# Minibinder substitutions against a bacterial relaxase/mobilization nuclease domain protein

Target sequence: MGATITSKGRKKNLSSLLQYAANPSKKEKCVAVSGINCSDDSEEALQEMNLVRTKMNKSKDIAQAFHVIHSFDKSTSKELSIDKMHEIAVEFAEKAFPNSQIIVASHNDKDHFHSHLVINNINMETCKRLRIDPKDLELMRKINDQVLNEHGLESVNNEYYENLEKRTNLYSNDPSKMKYGKINYQEFV

Starting binder sequence: SDEEEDYELEDLLFNMPEKFLPALRRVMRRRRARNAQGDAEEAREDEFYFEQLLENFLFFMREELAQ

Structure prediction before any mutation:
Amino acid sequence: MGATITSKGRKKNLSSLLQYAANPSKKEKCVAVSGINCSDDSEEALQEMNLVRTKMNKSKDIAQAFHVIHSFDKSTSKELSIDKMHEIAVEFAEKAFPNSQIIVASHNDKDHFHSHLVINNINMETCKRLRIDPKDLELMRKINDQVLNEHGLESVNNEYYENLEKRTNLYSNDPSKMKYGKINYQEFV
Amino acid sequence: SDEEEDYELEDLLFNMPEKFLPALRRVMRRRRARNAQGDAEEAREDEFYFEQLLENFLFFMREELAQ
């Protein structure tokens, strides 16, 4: 039972991202929205995020937001309530991105429950833009496991990814296996 | 757009895993061809995103793949 993290990186258009996440055209997709250090109303959050970013922005980086997806596996998505899964996603967001303005919008229109974290591209404490690289992804995965454990769930995410890294060292002998950090996609299609 | 393609890949990952890998391969091939003459940072970001999607697919399918 576990959950995955996807960092989609920098996004130039905060408004369109908030619409996709919190106010999709198929309204039934989005079942919960929370604001962290901002309003839970997407239009108000947009205004708040734009104001903070433009007042603090000294960078040439034109990106307005980061987009992270927190996704439960299929079995967990069937066992936990919507409210519990949204709560876990919010707690993950608070711990992974301290002092950030975040909209957490949870979707339940697929087999995997997933939450879009729309994160303003400025940290309110450091006044620096966000940066997410592979080392930061590793930390986010550890935080996710901690949050799951605090909710009485066993997480295999850290153990799974550590084992995947070990398999990477064996990859030269089995071309159908994936390597952590370098992937041979041809062998799956 | 790239965003719409990403959303389609994610939808497949979350609901139709049998169609995910062919779709991922098609998107990767097209973006790699475009990125070969473009911004190196954008290319690196695309590859990091694709790697994460595949890792997440492997995790979601871990029991099926262990057989």

The site on this relaxase/mobilization nuclease domain protein spans several strands and the helices and loops around them. The binder starts with three helices. Helix 1 lies against target Tyr20, Ile69 and His112, while helix 2 meets target Tyr185 and Phe188. Helix 3 follows the target strand from Thr4 to Lys8 and forms salt bridges with target Arg10, Asp73 and Arg141.

All structures and changes in binding described here are computed, not measured. Each variant is compared with the template, the best design so far, and substitutions are always in the binder.

## Glu45 to Arg

Changing Glu45 to Arg is predicted to impair binding severely. In the template, this helix 3 glutamate forms a salt bridge with target Arg10. The variant cannot be placed reliably, plausibly because the charge reversal turns attraction into repulsion.

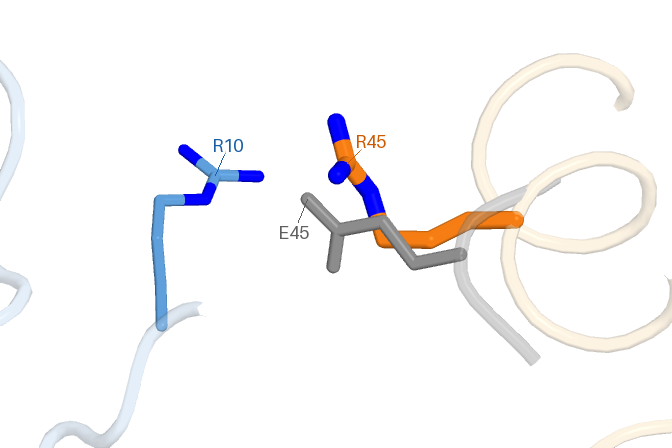
Glu45 to Arg overlaid on the template's pose near target Arg10, with the old side chain gray, the new one orange and target residues blue. These views use one predicted model apiece and draw its polar contacts as dashes; some don't hold up in repeat predictions, and the text doesn't count them.

## Phe48 to Val and Leu54 to Glu

With Phe48 to Val and Leu54 to Glu, the binder is far less likely to bind, by the model. Phe48 rests on target Asp133, Pro134 and Leu137, and Leu54 on target Ile183 and Tyr185. No dependable pose emerges. Valine may be too short for the first patch, and glutamate too polar for the second.

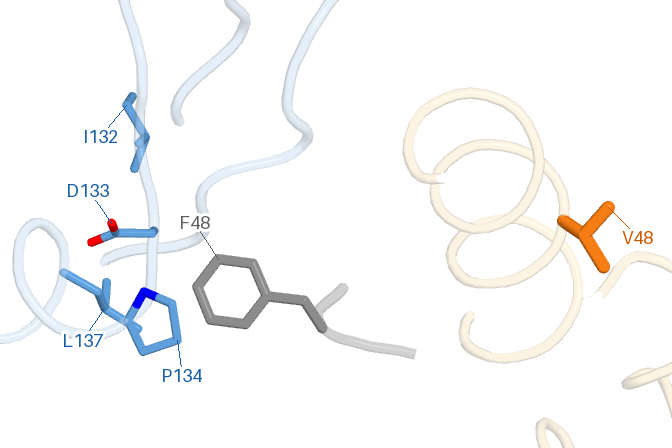
Phe48 to Val overlaid on the template's pose, beside target Asp133, Pro134 and Leu137.

## Gln52 to Asn and Phe59 to Tyr

Gln52 to Asn with Phe59 to Tyr is predicted to be harmless but no help, so the template stays. Asn52 gives up packing on target Thr6, Ser7 and Leu137, yet keeps a hydrogen bond to the target backbone at Ser7 and adds one at Ile5. Tyr59 still covers target Thr4, Val156 and Tyr160. The gains and losses may cancel.

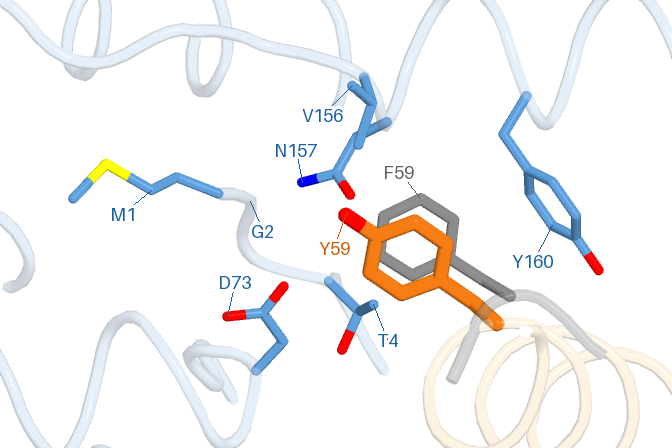
Phe59 to Tyr among target Gly2, Thr4, Val156 and Tyr160.

## Tyr7 to Glu and Glu41 to Trp

The variant combining Tyr7 to Glu and Glu41 to Trp underperforms in silico. In helix 1, Glu7 stays against target Tyr20 and gains a hydrogen bond to it. In helix 3, Trp41 leans on target Arg10 where glutamate made a salt bridge. Losing that charge pair may be the cost, though neither substitution is tested alone.

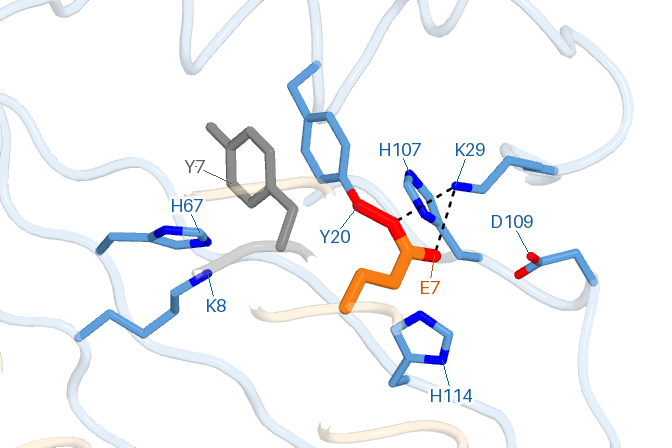
Tyr7 to Glu, with target Lys8, Tyr20 and Lys29.

## Glu51 to Arg, Leu54 to Phe and Asn56 to Ala

Together, Glu51 to Arg, Leu54 to Phe and Asn56 to Ala are predicted to improve binding, and all three enter the template. Glu51 only grazes target Tyr185, whereas arginine lies against it and pairs with target Glu165. Phe54 keeps leucine's contacts with target Ile183 and Tyr185 and also reaches Phe188. Ala56 loses asparagine's hydrogen bonds to target Thr6 and Tyr161, a loss the added contacts may outweigh.

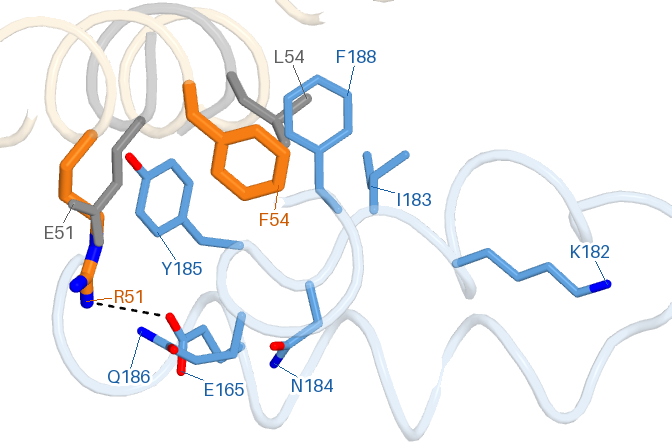
Leu54 to Phe and Glu51 to Arg, with target Glu165, Ile183, Tyr185 and Phe188.

## Glu10 to Met

On its own, Glu10 to Met is predicted to boost binding, and it is carried forward. This helix 1 position loses a hydrogen bond to target Tyr20 but remains against target Ile69. A flexible, nonpolar methionine probably suits the isoleucine better than a carboxylate, which is costly to take out of water. Nearby, binder Asp6 trades salt bridges with target Lys8 and Lys11 for one with Arg10.

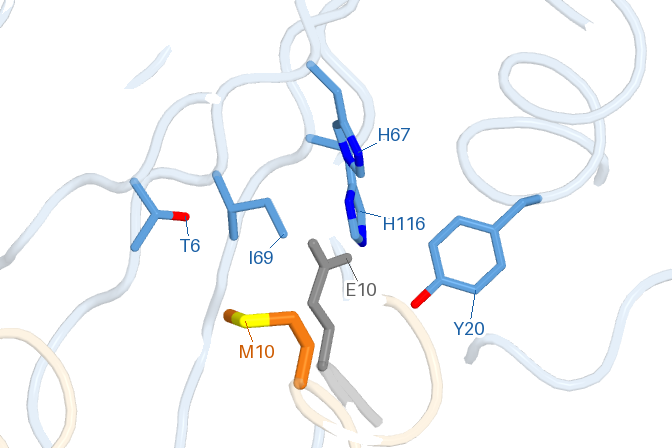
Glu10 to Met beside target Tyr20 and Ile69.

## Tyr7 to Phe, Glu45 to Trp and Phe50 to Tyr

Tyr7 to Phe, Glu45 to Trp and Phe50 to Tyr are jointly predicted to diminish binding. Position 7 still meets target Leu17 and Tyr20, and position 50 still only brushes target Tyr185. Glu45 sits loosely by target Lys8 and Lys11, while Trp45 settles on target Ile132 and Asp133. Removing an acid near those lysines may matter, but the contacts give no clear cause.

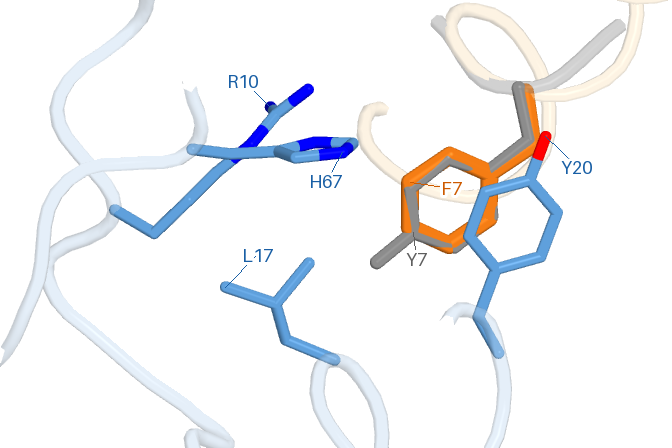
Tyr7 to Phe beside target Leu17 and Tyr20.

## Arg51 to Phe and Glu64 to Gln

Pairing Arg51 to Phe with Glu64 to Gln is predicted to be harmful. Phe51 keeps target Tyr185 and adds Leu170 and Met178, but forfeits the salt bridge to target Glu165. Position 64 has no lasting target contact in either form, which suggests that the extra packing at 51 does not make up for the lost charge.

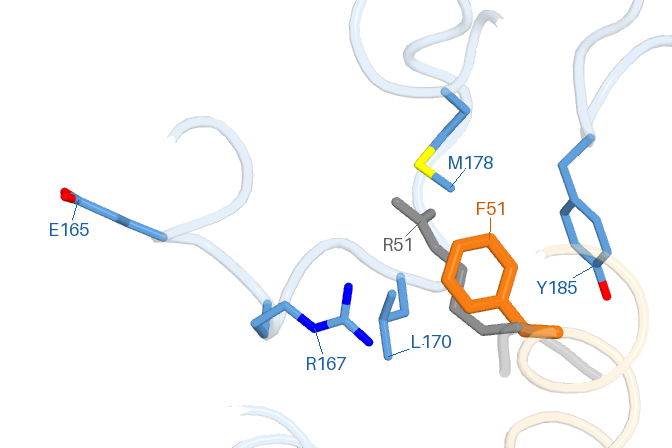
Arg51 to Phe among target Glu165, Leu170, Met178 and Tyr185.

## Asn15 to Tyr, Leu21 to Lys and Glu63 to Leu

Asn15 to Tyr, Leu21 to Lys and Glu63 to Leu leave the design much less likely to bind, by the model. In the template, Asn15 skims target Asp109, Leu21 rests on target Phe188, and Glu63 hydrogen-bonds to target Ser75 near the like-charged Asp73. The variant's pose is uncertain. Putting a charge against the ring of target Phe188 is one possible cause.

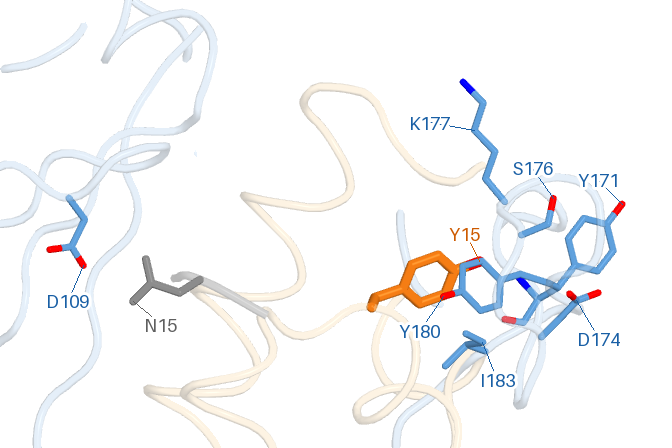
Asn15 to Tyr overlaid on the template's pose, with target residues including Asp109.

## Phe59 to Trp, Arg62 to Val and Leu65 to Gln

A variant carrying Phe59 to Trp, Arg62 to Val and Leu65 to Gln underperforms in silico. Trp59 retains target Gly2, Thr4 and Val156 but exchanges Ala3, Asp73 and Tyr161 for Tyr160. Val62 loses arginine's salt bridge to target Asp73 and most of its contact with Tyr160, a likely contributor. Position 65 has no stable target partner either way.

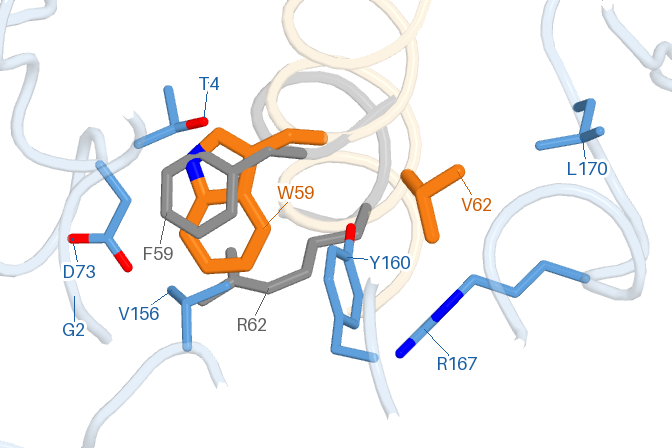
Phe59 to Trp and Arg62 to Val, with target Thr4, Asp73, Val156 and Tyr160.

## Tyr7 to Glu and Phe60 to Leu

Tyr7 to Glu plus Phe60 to Leu outperforms the template in silico, and both are kept. Glu7 stays on target Tyr20 but leaves Leu17. Leu60 touches target Thr4, Ser71 and His112, just as phenylalanine does, while binder Phe14 regains contact with target Ile69. The smaller leucine may let the helices seat better, although the credit cannot be divided.

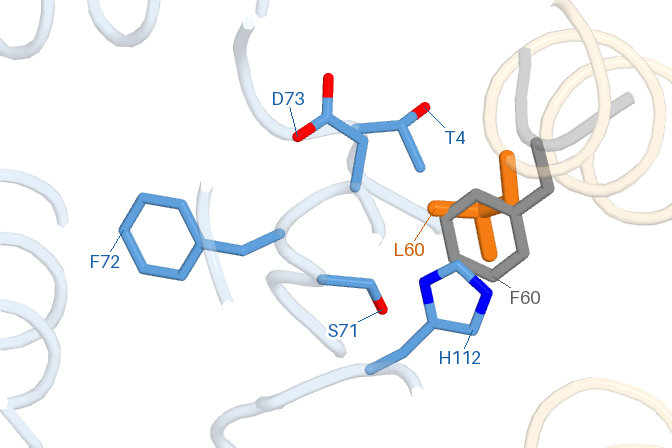
Phe60 to Leu against target Thr4, Ser71 and His112.

## Glu45 to Asp, Tyr49 to Arg and Leu60 to Gln

The combination of Glu45 to Asp, Tyr49 to Arg and Leu60 to Gln is predicted to diminish binding sharply. In the template, Glu45 pairs with target Lys11, Tyr49 lies along target Ser7 and Lys8, and Leu60 nestles by target His112. With no trustworthy pose, the reasons are conjecture: aspartate may fall short, arginine may repel target Lys8, and glutamine may be too polar.

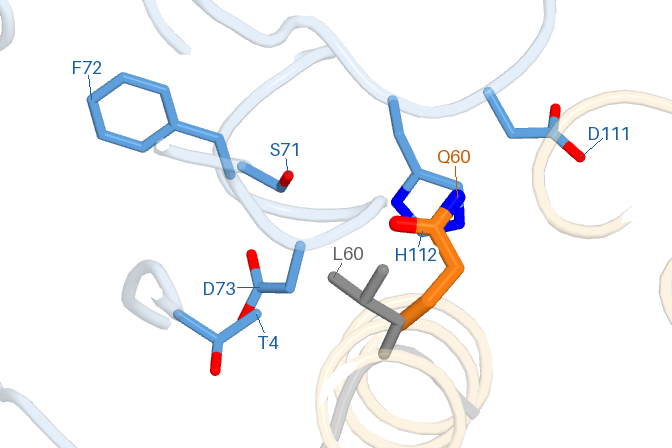
Leu60 to Gln overlaid on the template's pose, near target Thr4, Ser71 and His112.

## Phe54 to Leu

Reverting Phe54 to Leu is predicted to impair binding. The ring contacts target Ile183, Asn184, Tyr185 and Phe188, whereas leucine now makes only glancing contact with target Leu170 and Met178. This single substitution isolates the value of Phe54 in this template, probably its broad fit against an aromatic patch.

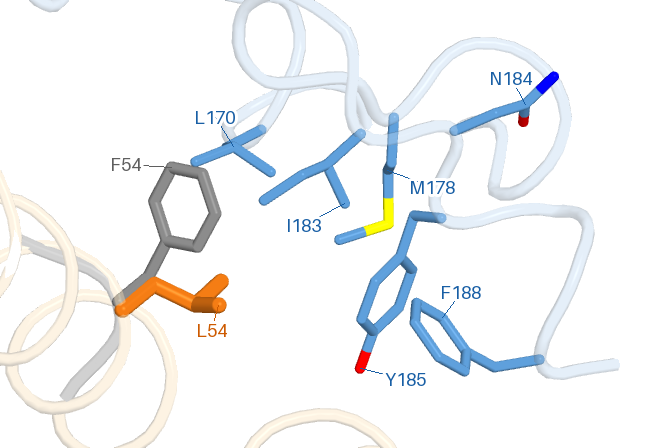
Phe54 to Leu, with target Leu170, Met178, Ile183, Tyr185 and Phe188.

## Met61 to Asn and Arg62 to Lys

After Met61 to Asn and Arg62 to Lys, the design is about as likely to bind, by the model, and the template is unchanged. Position 61 loses only a faint contact with target His112. Lys62 preserves the salt bridge to target Asp73, suggesting that either positive side chain can serve.

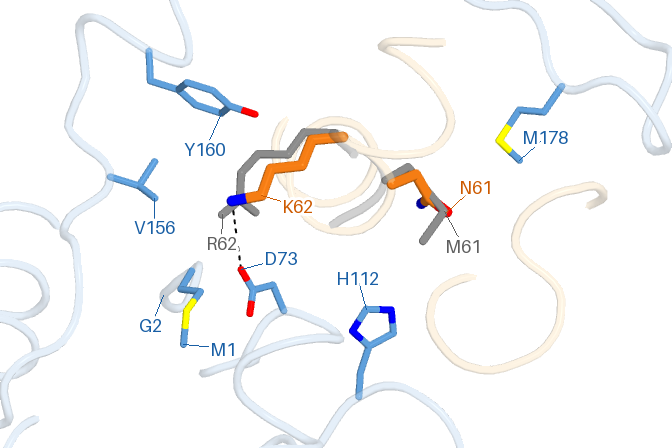
Arg62 to Lys and Met61 to Asn, with target Asp73 and His112.

## Leu60 to Ile

Leu60 to Ile is predicted to be very harmful. Leucine's contacts with target Thr4, Ser71 and His112 vanish as the binder shifts, leaving isoleucine just within reach of target Met1. Binder Met10 also parts from target Ile69. The two side chains are isomers, so shape is the likely issue: isoleucine branches closer to the backbone.

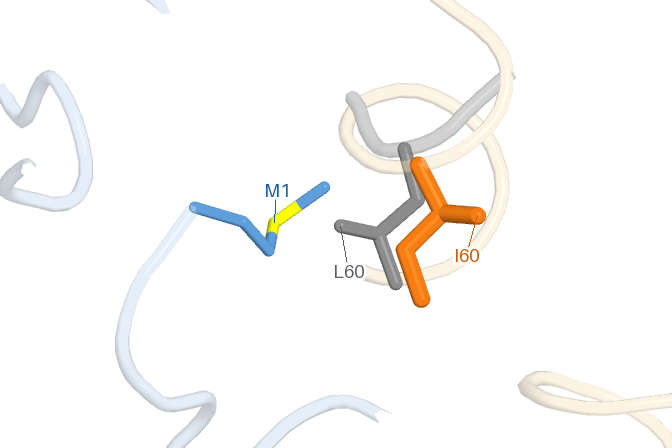
Leu60 to Ile near target Met1, with the template binder overlaid on the variant's pose.

## Asn15 to Trp and Glu55 to Thr

Making both Asn15 to Trp and Glu55 to Thr is predicted to diminish binding. Trp15 keeps the hydrogen bond to target Asp109 and adds packing there and on Lys27 and Lys110. The shorter Thr55 still meets target Tyr161 but loses Leu164 and the salt bridge to Arg141, which plausibly outweighs any gain.

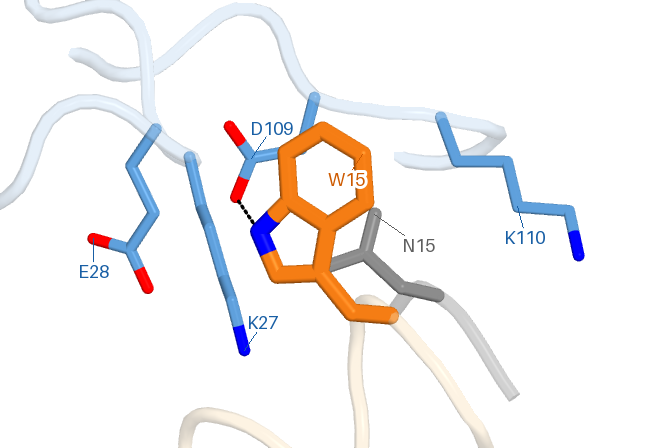
Asn15 to Trp beside target Lys27, Asp109 and Lys110.

## Glu7 to Tyr, Glu18 to Lys and Leu24 to Phe

With Glu7 to Tyr, Glu18 to Lys and Leu24 to Phe, the variant underperforms greatly in silico. Tyr7 keeps target Tyr20 and regains Leu17, position 18 remains without a firm partner, and Phe24 loses leucine's contact with target Phe188. Salt bridges from binder Glu45 and Asp46 to target Lys11 and Lys8 also disappear. Earlier templates tolerate Tyr7, so the helix 2 substitutions at 18 and 24 are plausible causes.

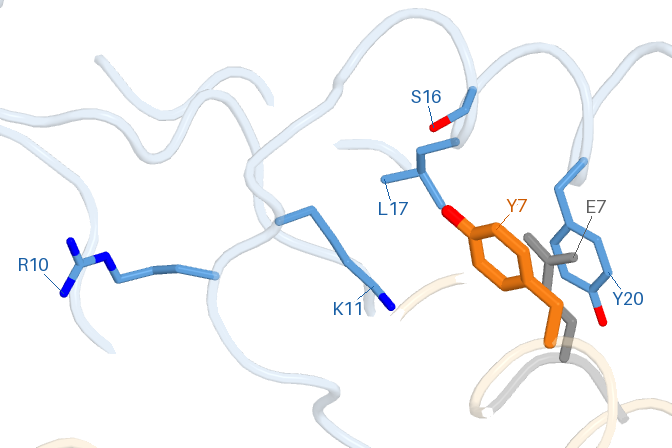
Glu7 to Tyr beside target Leu17 and Tyr20.

## The final design

Best sequence overall: SDEEEDEELMDLLFNMPEKFLPALRRVMRRRRARNAQGDAEEAREDEFYFRQLFEAFLFLMREELAQ

This design carries Tyr7 to Glu, Glu10 to Met, Glu51 to Arg, Leu54 to Phe, Asn56 to Ala and Phe60 to Leu. By the model, it is far more likely to bind than the starting binder, and its interface is predicted with confidence.

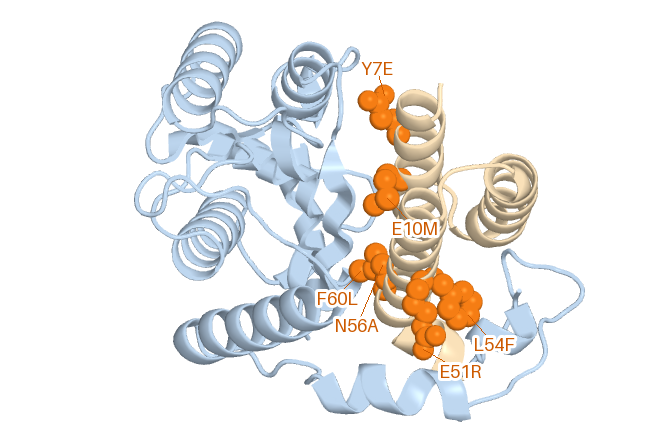
The final complex, with the target pale blue, the binder pale orange and side chains that differ from the start as orange spheres.

## What this target wants from a binder

The predictions favor well-fitted nonpolar side chains. Single substitutions support binder Met10 on target Ile69, Phe54 on target Tyr185 and Phe188, and Leu60 on target Thr4, Ser71 and His112. Binder Phe14, Phe48, Tyr49 and Phe59 add aromatic packing, and binder Leu21, Leu24 and Met28 cover target Phe188, though none is tested alone.

Around this core, the predictions favor complementary charges: glutamate at binder position 45 near target Arg10 and Lys11, glutamate at 55 for target Arg141, and arginine or lysine at 62 for target Asp73. Arginine also appears useful at 51, against target Tyr185. Among these, only position 45 is varied by itself.

The clearest things to avoid are arginine at 45, isoleucine at 60 and shrinking Phe54 to leucine. Combined substitutions also argue against placing charges on hydrophobic contacts or trading salt bridges for bulky rings.